Substitutions in a nanobody designed against XisI

The target was the bacterial XisI protein: MDTLDNYRRIIKDVLVPYTQIPYSYAAIECKTVFDSENDSYLLVTLGWDGAKRIHGCLVHIDIIDGKIWVQRDDTEDGVTYELEAAGIPKDKIVLAFHPQNVRQHTGYAVA

The starting nanobody, numbered sequentially along the chain like the target, was: QLQLVESGGGLVQAGGSLRLSCTASGRMRDAGWFRQGPGKEREFVALISKNGRDIYYADSVKGRFTISRDNAKNTLYLQMNSLKSEDTAVYYCAAREDDLSYYSDDFYWGKGTRVTVSS

Modelled complex:
């Protein structure tokens, strides 16, 4: 298994368990949308809170030029820690949801 | 729409301390402080994640400033110690809203609180 295939496996392993978390809201679920062809991996929250439509991106991760671009992370504990714990080096992770003047202070890759 | 109100700014002598507070109208995800000095661009000061686990500082403030949050009160803090004249700036609270129906992932910004450090 090459390095990129290992990253793809790690991303999926980190994201899939979120679909199995029971929500206190009866009508809300979390769904994966994996595009392995273009290396885009999403968690989408969808459902209803009473009459209010819930639909949003909880997590969006891309692989770009061999690095893991975290485009959005709205999870309670942050998926970045789980990616690191599973073996992705900090210099291969970009916190893309932060502007450049924040990224340079995080210890992760800037780009 | 998240509203942020800073307080705690003022005039202080070099070497002194101030504590800034920012109260949000709702729950915050990542939240932080930026500042803009006279004739300068707005710069990053500190950021803290929703659960408080990830904390980042600009090199110019490391060891002197401490960011913290109280999620029960929707409040963000910046403890500023060993203040220097170069810390003189308008300090802005910035935070992302913690809302499941959110369509934008931008920072919301307060109006700022002025800190003046006299020599």
């Amino acid at each position: 298994m090459d390095t990129l295939d290992n990253y793809r496996r790690i991303i999926k392993d980190v994201l899939v368990p979120y679909t199995q978390i029971p929500y206190s809201y009866a009508a809300i679920e979390c769904k994966t949308v994996f595009d392995s062809e273009n290396d885009s991996y999403l968690l989408v929250t969808l459902g209803w809170d009473g009459a209010k439509r819930i639909h949003g991106c909880l997590v969006h991760i891309d692989i770009i030029d061999g690095k893991i671009w975290v485009q959005r992370d709205d999870t309670e504990d942050g998926v970045t820690y789980e990616l690191e714990a599973a073996g992705i080096p900090k210099d291969k992770i970009v916190l893309a949801f932060h502007p450049q003047n924040v990224r340079q202070h995080t210890g992760y890759a800037v780009a | 729409q998240l509203q942020l109100v800073e307080s705690g700014g003022g005039l202080v002598q070099a070497g002194g301390s101030l504590r800034l507070s920012c109260t949000a109208s709702g729950r915050m995800r990542d939240a932080g402080w930026f500042r803009q000095g006279p004739g300068k661009e707005r710069e990053f000061v500190a950021l803290i994640s929703k659960n408080g686990r990830d904390i980042y500082y600009a090199d110019s403030v490391k060891g002197r400033f401490t960011i913290s949050r109280d999620n029960a009160k929707n409040t963000l803090y910046l403890q500023m110690n060993s203040l220097k004249s170069e810390d003189t700036a308008v300090y802005y609270c910035a935070a992302r809203e913690d809302d499941l129906s959110y369509y934008s992932d931008d920072f919301y910004w307060g109006k700022g609180t002025r800190v003046t450090v006299s020599s």

All structures and effects on binding are computed estimates that have not been tested experimentally.

Round 1 introduced p.Arg29Lys, p.Ser101Asn, p.Tyr102Asp and p.Asp105Asn into the starting design, and the set was predicted to benefit binding. Binder Lys29 kept the arginine's salt bridge to target Asp74 but not its hydrogen bond to the target Asp73 backbone. Binder Asp102 formed a backbone hydrogen bond to target Arg72, which tyrosine had only grazed. That gain may have outweighed the loss of binder Ser101's hydrogen bond to target Lys52 and binder Asp105's salt bridge to target Arg72. This variant became the reference, the design on which further substitutions were made.

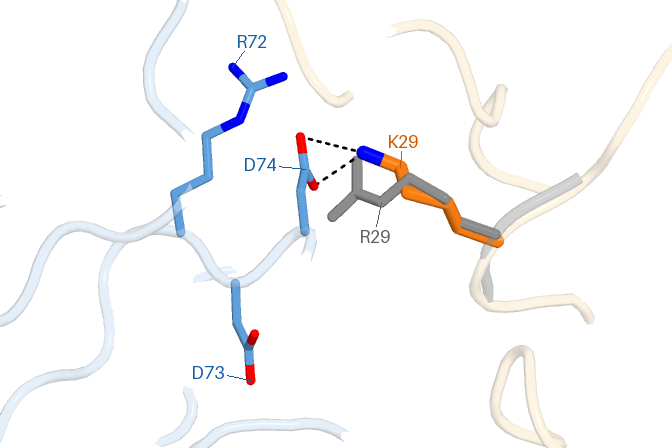
Substitution p.Arg29Lys, with the old side chain in gray, the new one in orange, and target Arg72, Asp73 and Asp74 in blue. Throughout, dashed lines are the polar contacts of just the one model drawn; the text counts only contacts that most of the models share.

In round 2, the variant with p.Lys29Arg and p.Asp30Gly showed much poorer predicted binding. Binder Arg29 made the same contacts as lysine, whereas Gly30 lost the aspartate's packing against target His98. The glycine was therefore the likelier cause, perhaps also because it made the loop more flexible.

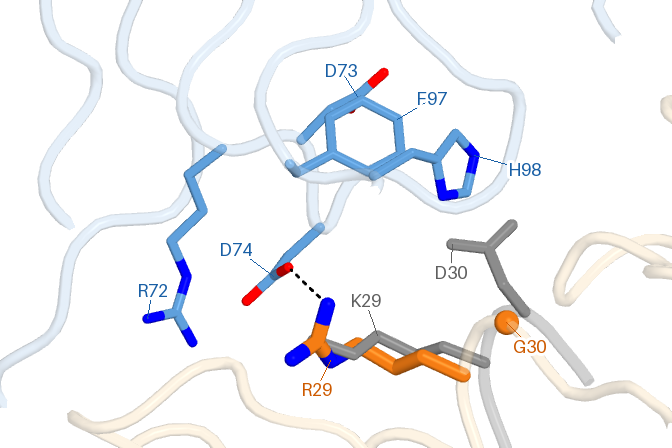
Substitutions p.Lys29Arg and p.Asp30Gly with target Arg72, Asp74, Phe97 and His98.

Round 3 paired p.Arg96Leu with p.Asn101Gln and was predicted to underperform the reference. Binder Arg96 had lain against target Phe97 and hydrogen-bonded to its backbone and to target His98. Leucine, whose side chain cannot donate hydrogen bonds, hardly reached that phenylalanine. Binder Gln101 was as peripheral as the asparagine had been, and binder Tyr103 lost its hydrogen bonds to target His55 and Arg72, suggesting a wider disturbance of the loop.

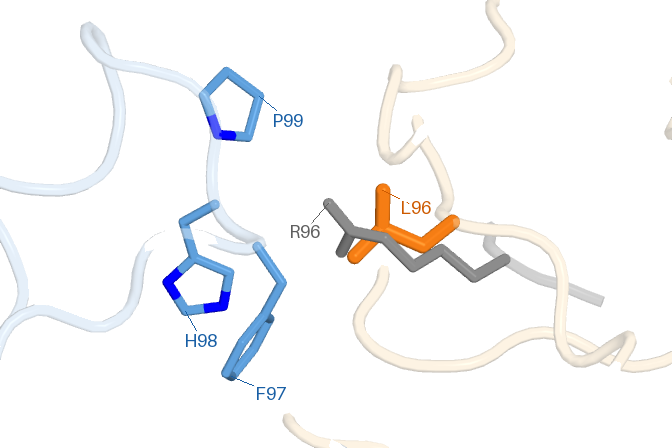
Substitution p.Arg96Leu with target Phe97, His98 and Pro99.

Round 4 combined p.Asp30Ala, p.Arg96Leu, p.Asn101Leu and p.Tyr103Glu, which together were very harmful to modeled binding. The nanobody could not be placed on the target with confidence, so its new contacts were unknown. The set removed side chains that had engaged target His55, Phe97 and His98, possibly too much support to lose at once.

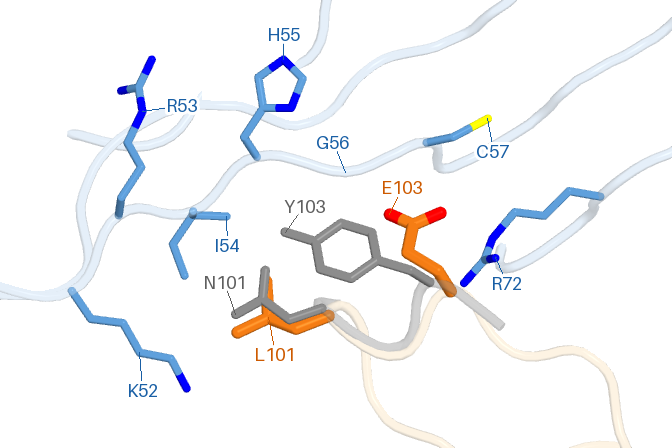
Substitutions p.Tyr103Glu and p.Asn101Leu with target Lys52 through Cys57 and Arg72.

The round 5 variant, carrying p.Gly52Ser, p.Glu97Leu, p.Asn101Asp and p.Tyr103Trp, showed essentially unchanged predicted binding. Binder positions 52 and 97 had no lasting contact before or after. Binder Asp101 gained a salt bridge to target Lys52, while binder Trp103 kept the tyrosine's hydrogen bonds and added packing against target His55, Gly56 and Cys57. The contacts did not explain why these gains brought no net benefit, and the reference stayed in place.

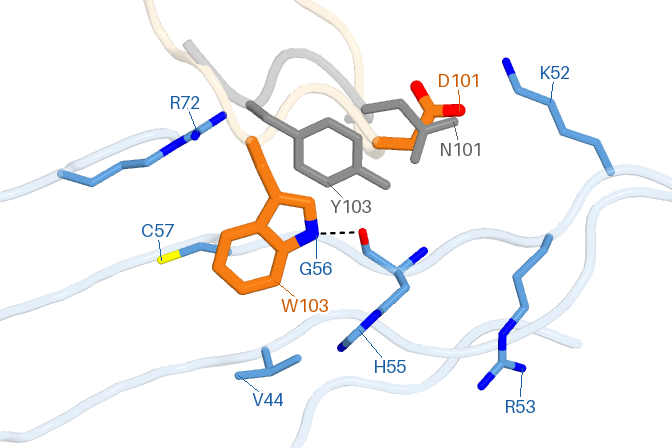
Substitutions p.Tyr103Trp and p.Asn101Asp with target Lys52, His55, Gly56, Cys57 and Arg72.

Round 6 restored starting residues through p.Asn101Ser and p.Asp102Tyr, and fell behind the reference in the predictions. Binder Ser101 recovered its hydrogen bond to target Lys52. However, binder position 102 lost its backbone bond to target Arg72, and binder Tyr103 lost its bond to the target His55 backbone. Those interactions appeared to matter more than reaching the lysine.

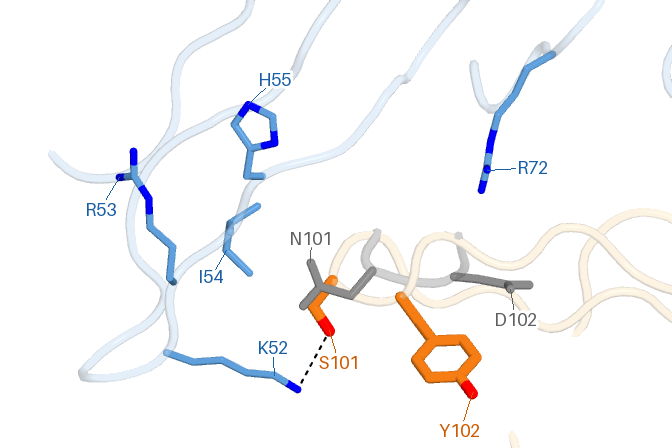
Substitutions p.Asn101Ser and p.Asp102Tyr with target Lys52 through His55 and Arg72.

In round 7, p.Leu47Ile and p.Tyr103Trp were beneficial for predicted binding. Binder Ile47, like leucine, only brushed target His98 and Val102. The larger ring of binder Trp103 covered target His55, Gly56 and Cys57, where glycine's lack of a side chain plausibly left room for it. Binder Asn101 also gained hydrogen bonds to the backbone of target Arg53 and His55, although binder Arg96 lost its packing against target Phe97 and its bond to target His98. Since tryptophan had brought no net gain in round 5, its value may have depended on neighbors such as binder Asn101. Both substitutions entered the reference.

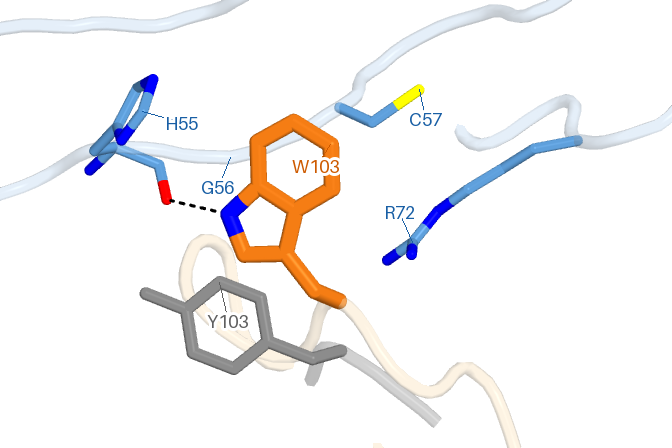
Substitution p.Tyr103Trp with target His55, Gly56, Cys57 and Arg72.

With p.Asp30Gly, p.Arg53Tyr, p.Arg96Thr and p.Ser104Ile, the round 8 variant showed far poorer computed binding, and no reliable arrangement of the complex emerged. In the reference, binder Arg53 had formed a salt bridge with target Asp77 and binder Arg96 had bonded to the target Phe97 backbone, while binder Asp30 and Ser104 made only light contact. Losing the arginines was a plausible cause, but no substitution could be singled out.

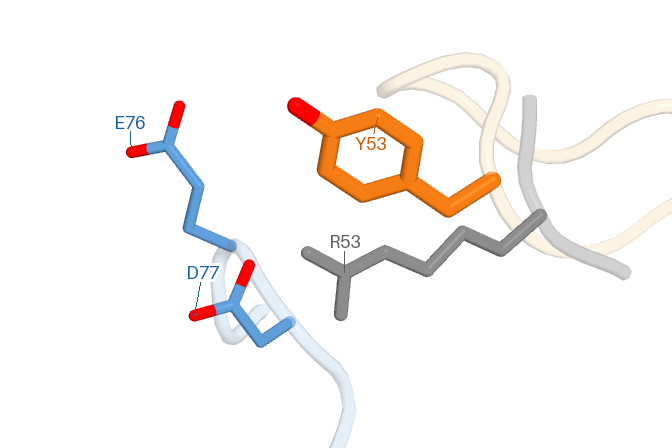
Substitution p.Arg53Tyr with target Glu76 and Asp77.

Round 9 brought in p.Asn51Gln and p.Leu100Pro and was predicted to outperform the reference. Binder Asn51 had hydrogen-bonded to the backbone of target Glu76, and the longer glutamine bonded to its side chain instead. Binder Pro100 gave up the leucine's packing against target Ile54 and lightly touched target His55 through Cys57. Proline restricts the backbone and may have steadied the loop, though its effect was not separated from the glutamine's. Both were carried forward.

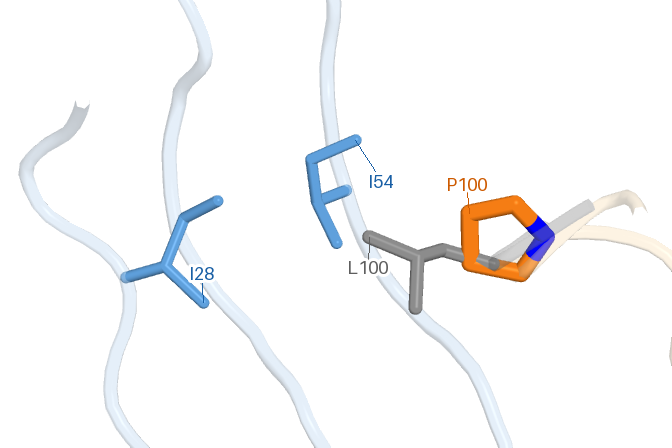
Substitution p.Leu100Pro with target Ile28 and Ile54.

In round 10, p.Tyr56Phe and p.Asn101Asp were harmful to modeled binding. Binder Phe56 stayed against target Thr106 and added contact with target Leu95. Binder Asp101 exchanged the hydrogen bonds to the backbone of target Arg53 and His55 for a salt bridge with target Lys52. An amide can donate to backbone carbonyls and a carboxylate cannot, which may explain why the extra charge pair paid off neither here nor in round 5.

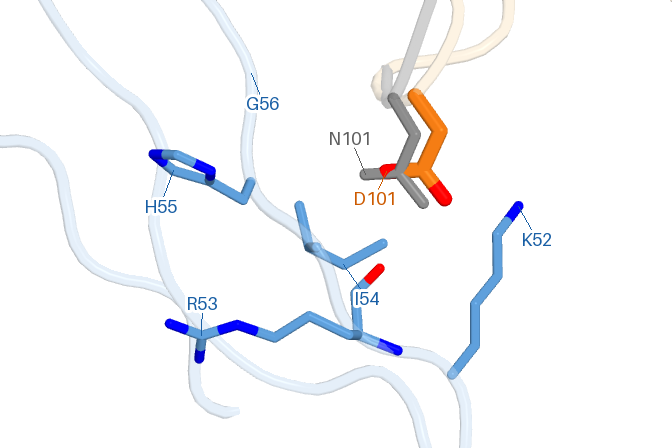
Substitution p.Asn101Asp with target Lys52 through Gly56.

The round 11 variant, p.Asp30Val with p.Phe107Leu, showed much weaker predicted binding. Binder Phe107 had rested on target Pro99, a favorable pairing of aromatic and proline rings, and leucine made no lasting contact. Binder Asp30 had only skimmed target Phe97 and His98, and valine skimmed just the latter. The lost ring contact was the clearer change, but a role for the aspartate in shaping its loop remained possible.

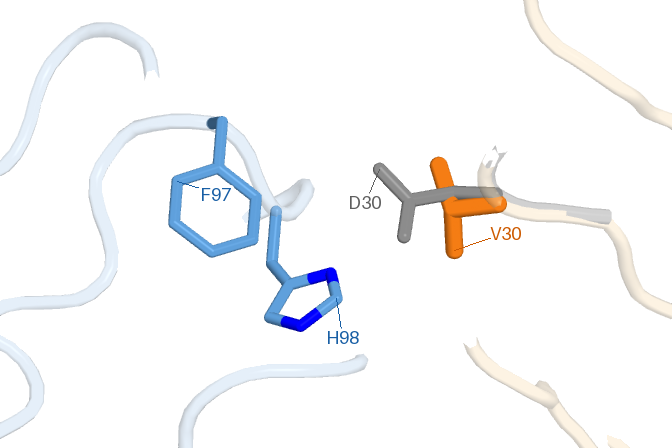
Substitution p.Asp30Val with target Phe97 and His98.

Round 12 tried p.Gln51Ser and p.Asp102Tyr, and the predictions put the pair far below the reference. The short binder Ser51 still touched target Glu76 but no longer hydrogen-bonded to it. Binder Tyr102 kept the backbone bond to target Arg72 this time, so any cost there may have come from added bulk or the loss of negative charge near the arginine.

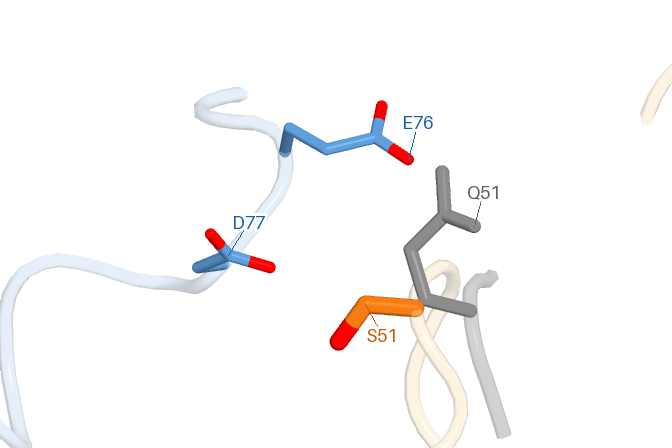
Substitution p.Gln51Ser with target Glu76 and Asp77.

In round 13, p.Arg96Ser and p.Asp102Ser were strongly detrimental to computed binding. Binder Ser96 lost the hydrogen bond to the target Phe97 backbone. Binder Ser102 lost the backbone bond to target Arg72, and binder Asn105 stopped packing against that arginine too. The loop thus seemed to have loosened its hold on separate parts of the site, despite some new packing elsewhere.

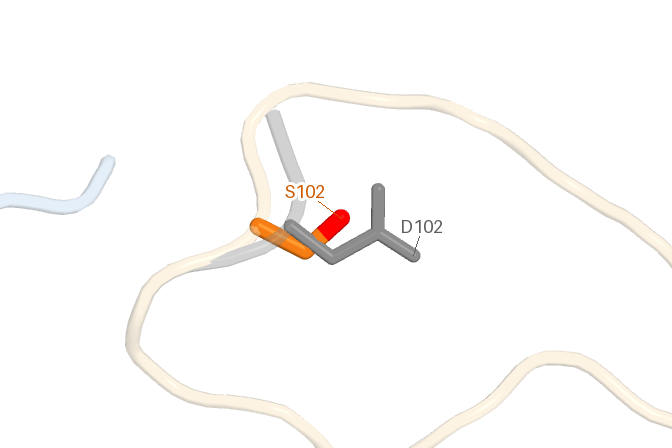
Substitution p.Asp102Ser, with no target residue near enough to be drawn.

The round 14 variant carried p.Ile47Leu, p.Gln51Asn, p.Asn105Asp and p.Phe107Leu and showed poorer predicted binding. Binder Leu47 packed against target His98 as isoleucine did in the reference, and binder Asn51 returned to the target Glu76 backbone. Binder Asp105 placed a negative charge near target Asp74, while binder Leu107 scarcely reached target Pro99. Repulsion and reduced packing could both have contributed. The milder loss than in round 11, which shared p.Phe107Leu, hinted that p.Asp30Val had carried its own cost.

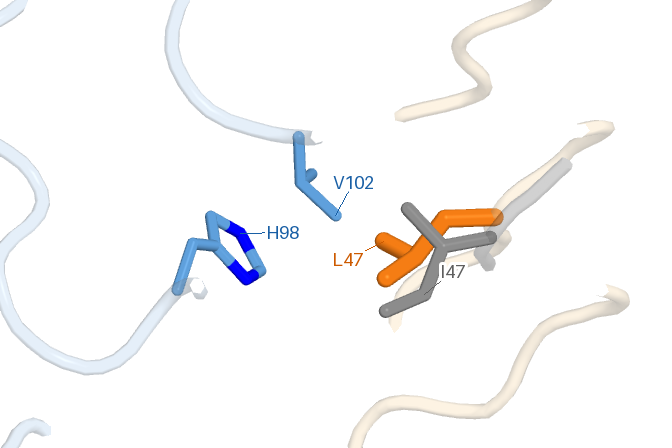
Substitution p.Ile47Leu with target His98 and Val102.

Round 15 grouped p.Arg53Val, p.Asp54Asn, p.Arg96Lys and p.Asn105Tyr, and was predicted to underperform the reference by a wide margin. Binder Val53 lost the salt bridge to target Asp77, binder position 54 remained out of contact, and binder Lys96 preserved the bond to the target Phe97 backbone. Binder Tyr105 added packing and hydrogen bonds around target Asp73, Asp74 and Phe97, but binder Trp103 lost its backbone bond to target Arg72. The bulky tyrosine may have gained its contacts by displacing the loop.

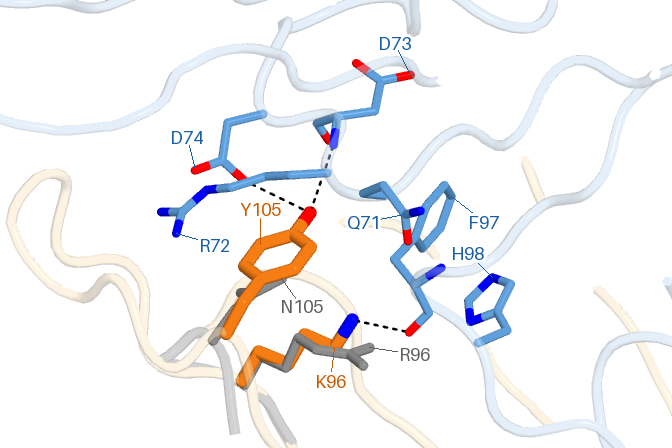
Substitutions p.Asn105Tyr and p.Arg96Lys with target Arg72, Asp73, Asp74 and Phe97.

In round 16, p.Ile47Pro and p.Asn105His were very harmful to predicted binding. Binder Ile47 and Asn105 had packed against target His98 and Arg72, respectively, but the variant's position was too uncertain to assign contacts. Proline generally fits poorly in a strand and might have distorted the nanobody framework, although the histidine could also have contributed.

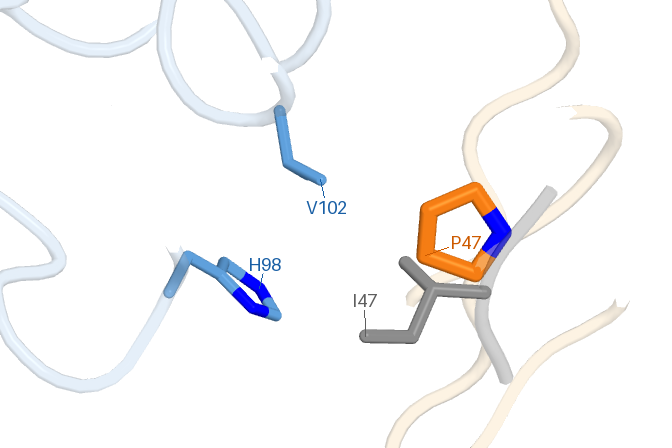
Substitution p.Ile47Pro with target His98 and Val102.

The round 17 variant, with p.Trp103Tyr and p.Asn105Asp, showed poorer modeled binding. Binder Tyr103 retained the tryptophan's hydrogen bonds and its packing against target His55, but no longer covered target Val44, Gly56 or Cys57. Binder Asp105 again sat near the like charge of target Asp74, and binder Asn101 lost its bond to the target Arg53 backbone. Both the smaller ring and the acid were plausible causes.

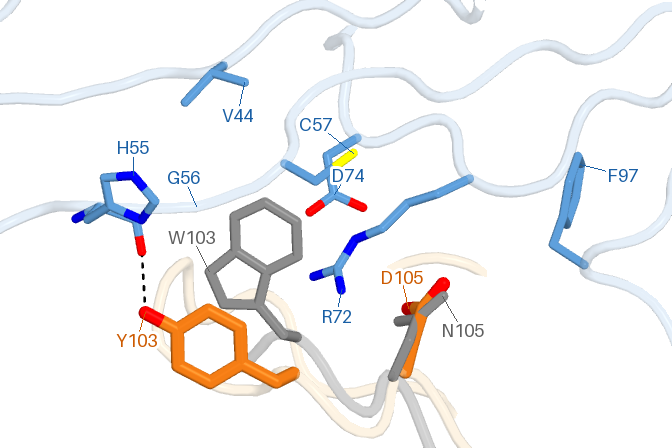
Substitutions p.Trp103Tyr and p.Asn105Asp with target Val44, His55 through Cys57, Arg72 and Asp74.

The best design overall was the reference from round 9, which was predicted to bind far better than the starting nanobody. It carried p.Arg29Lys, p.Leu47Ile, p.Asn51Gln, p.Leu100Pro, p.Ser101Asn, p.Tyr102Asp, p.Tyr103Trp and p.Asp105Asn, and its interface was modeled with confidence.

Its sequence was: QLQLVESGGGLVQAGGSLRLSCTASGRMKDAGWFRQGPGKEREFVAIISKQGRDIYYADSVKGRFTISRDNAKNTLYLQMNSLKSEDTAVYYCAAREDDPNDWSNDFYWGKGTRVTVSS

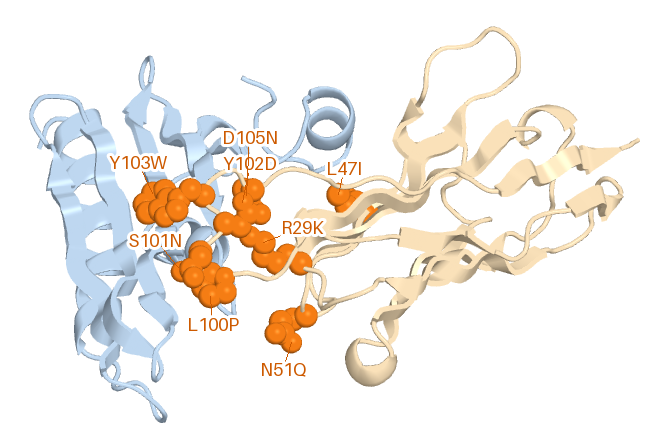
The final complex, with the target in pale blue, the binder in pale orange and the side chains that differ from the start as orange spheres.

Because substitutions always came in groups, preferences at single positions remained inferences. The predictions favored a binder loop fitted closely to target Arg53 through Cys57 and to target Arg72. On the binder, this meant a large aromatic ring at 103, an amide at 101 able to bond to the target backbone, aspartate at 102, a compact neutral asparagine at 105 and possibly a stiffening proline at 100. They also favored binder Arg96 reaching the target Phe97 backbone, binder Phe107 against target Pro99, and an aliphatic side chain at binder position 47 beside target His98. The acidic target residues Asp74, Glu76 and Asp77 were met by binder Lys29, Gln51 and Arg53, respectively, while binder Phe34, Phe44 and Tyr56 supplied aromatic packing around target Val102, His105 and Thr106.

The predictions disfavored every set that replaced binder Asp30, despite its light contacts, and every set that replaced binder Arg53, Arg96, Asp102 or Phe107. They also argued against proline at binder position 47, a shorter side chain at 51, and an acid or a bulky ring at 105. Overall, they favored keeping the loop's backbone hydrogen bonds and close aromatic packing over trading them for new salt bridges.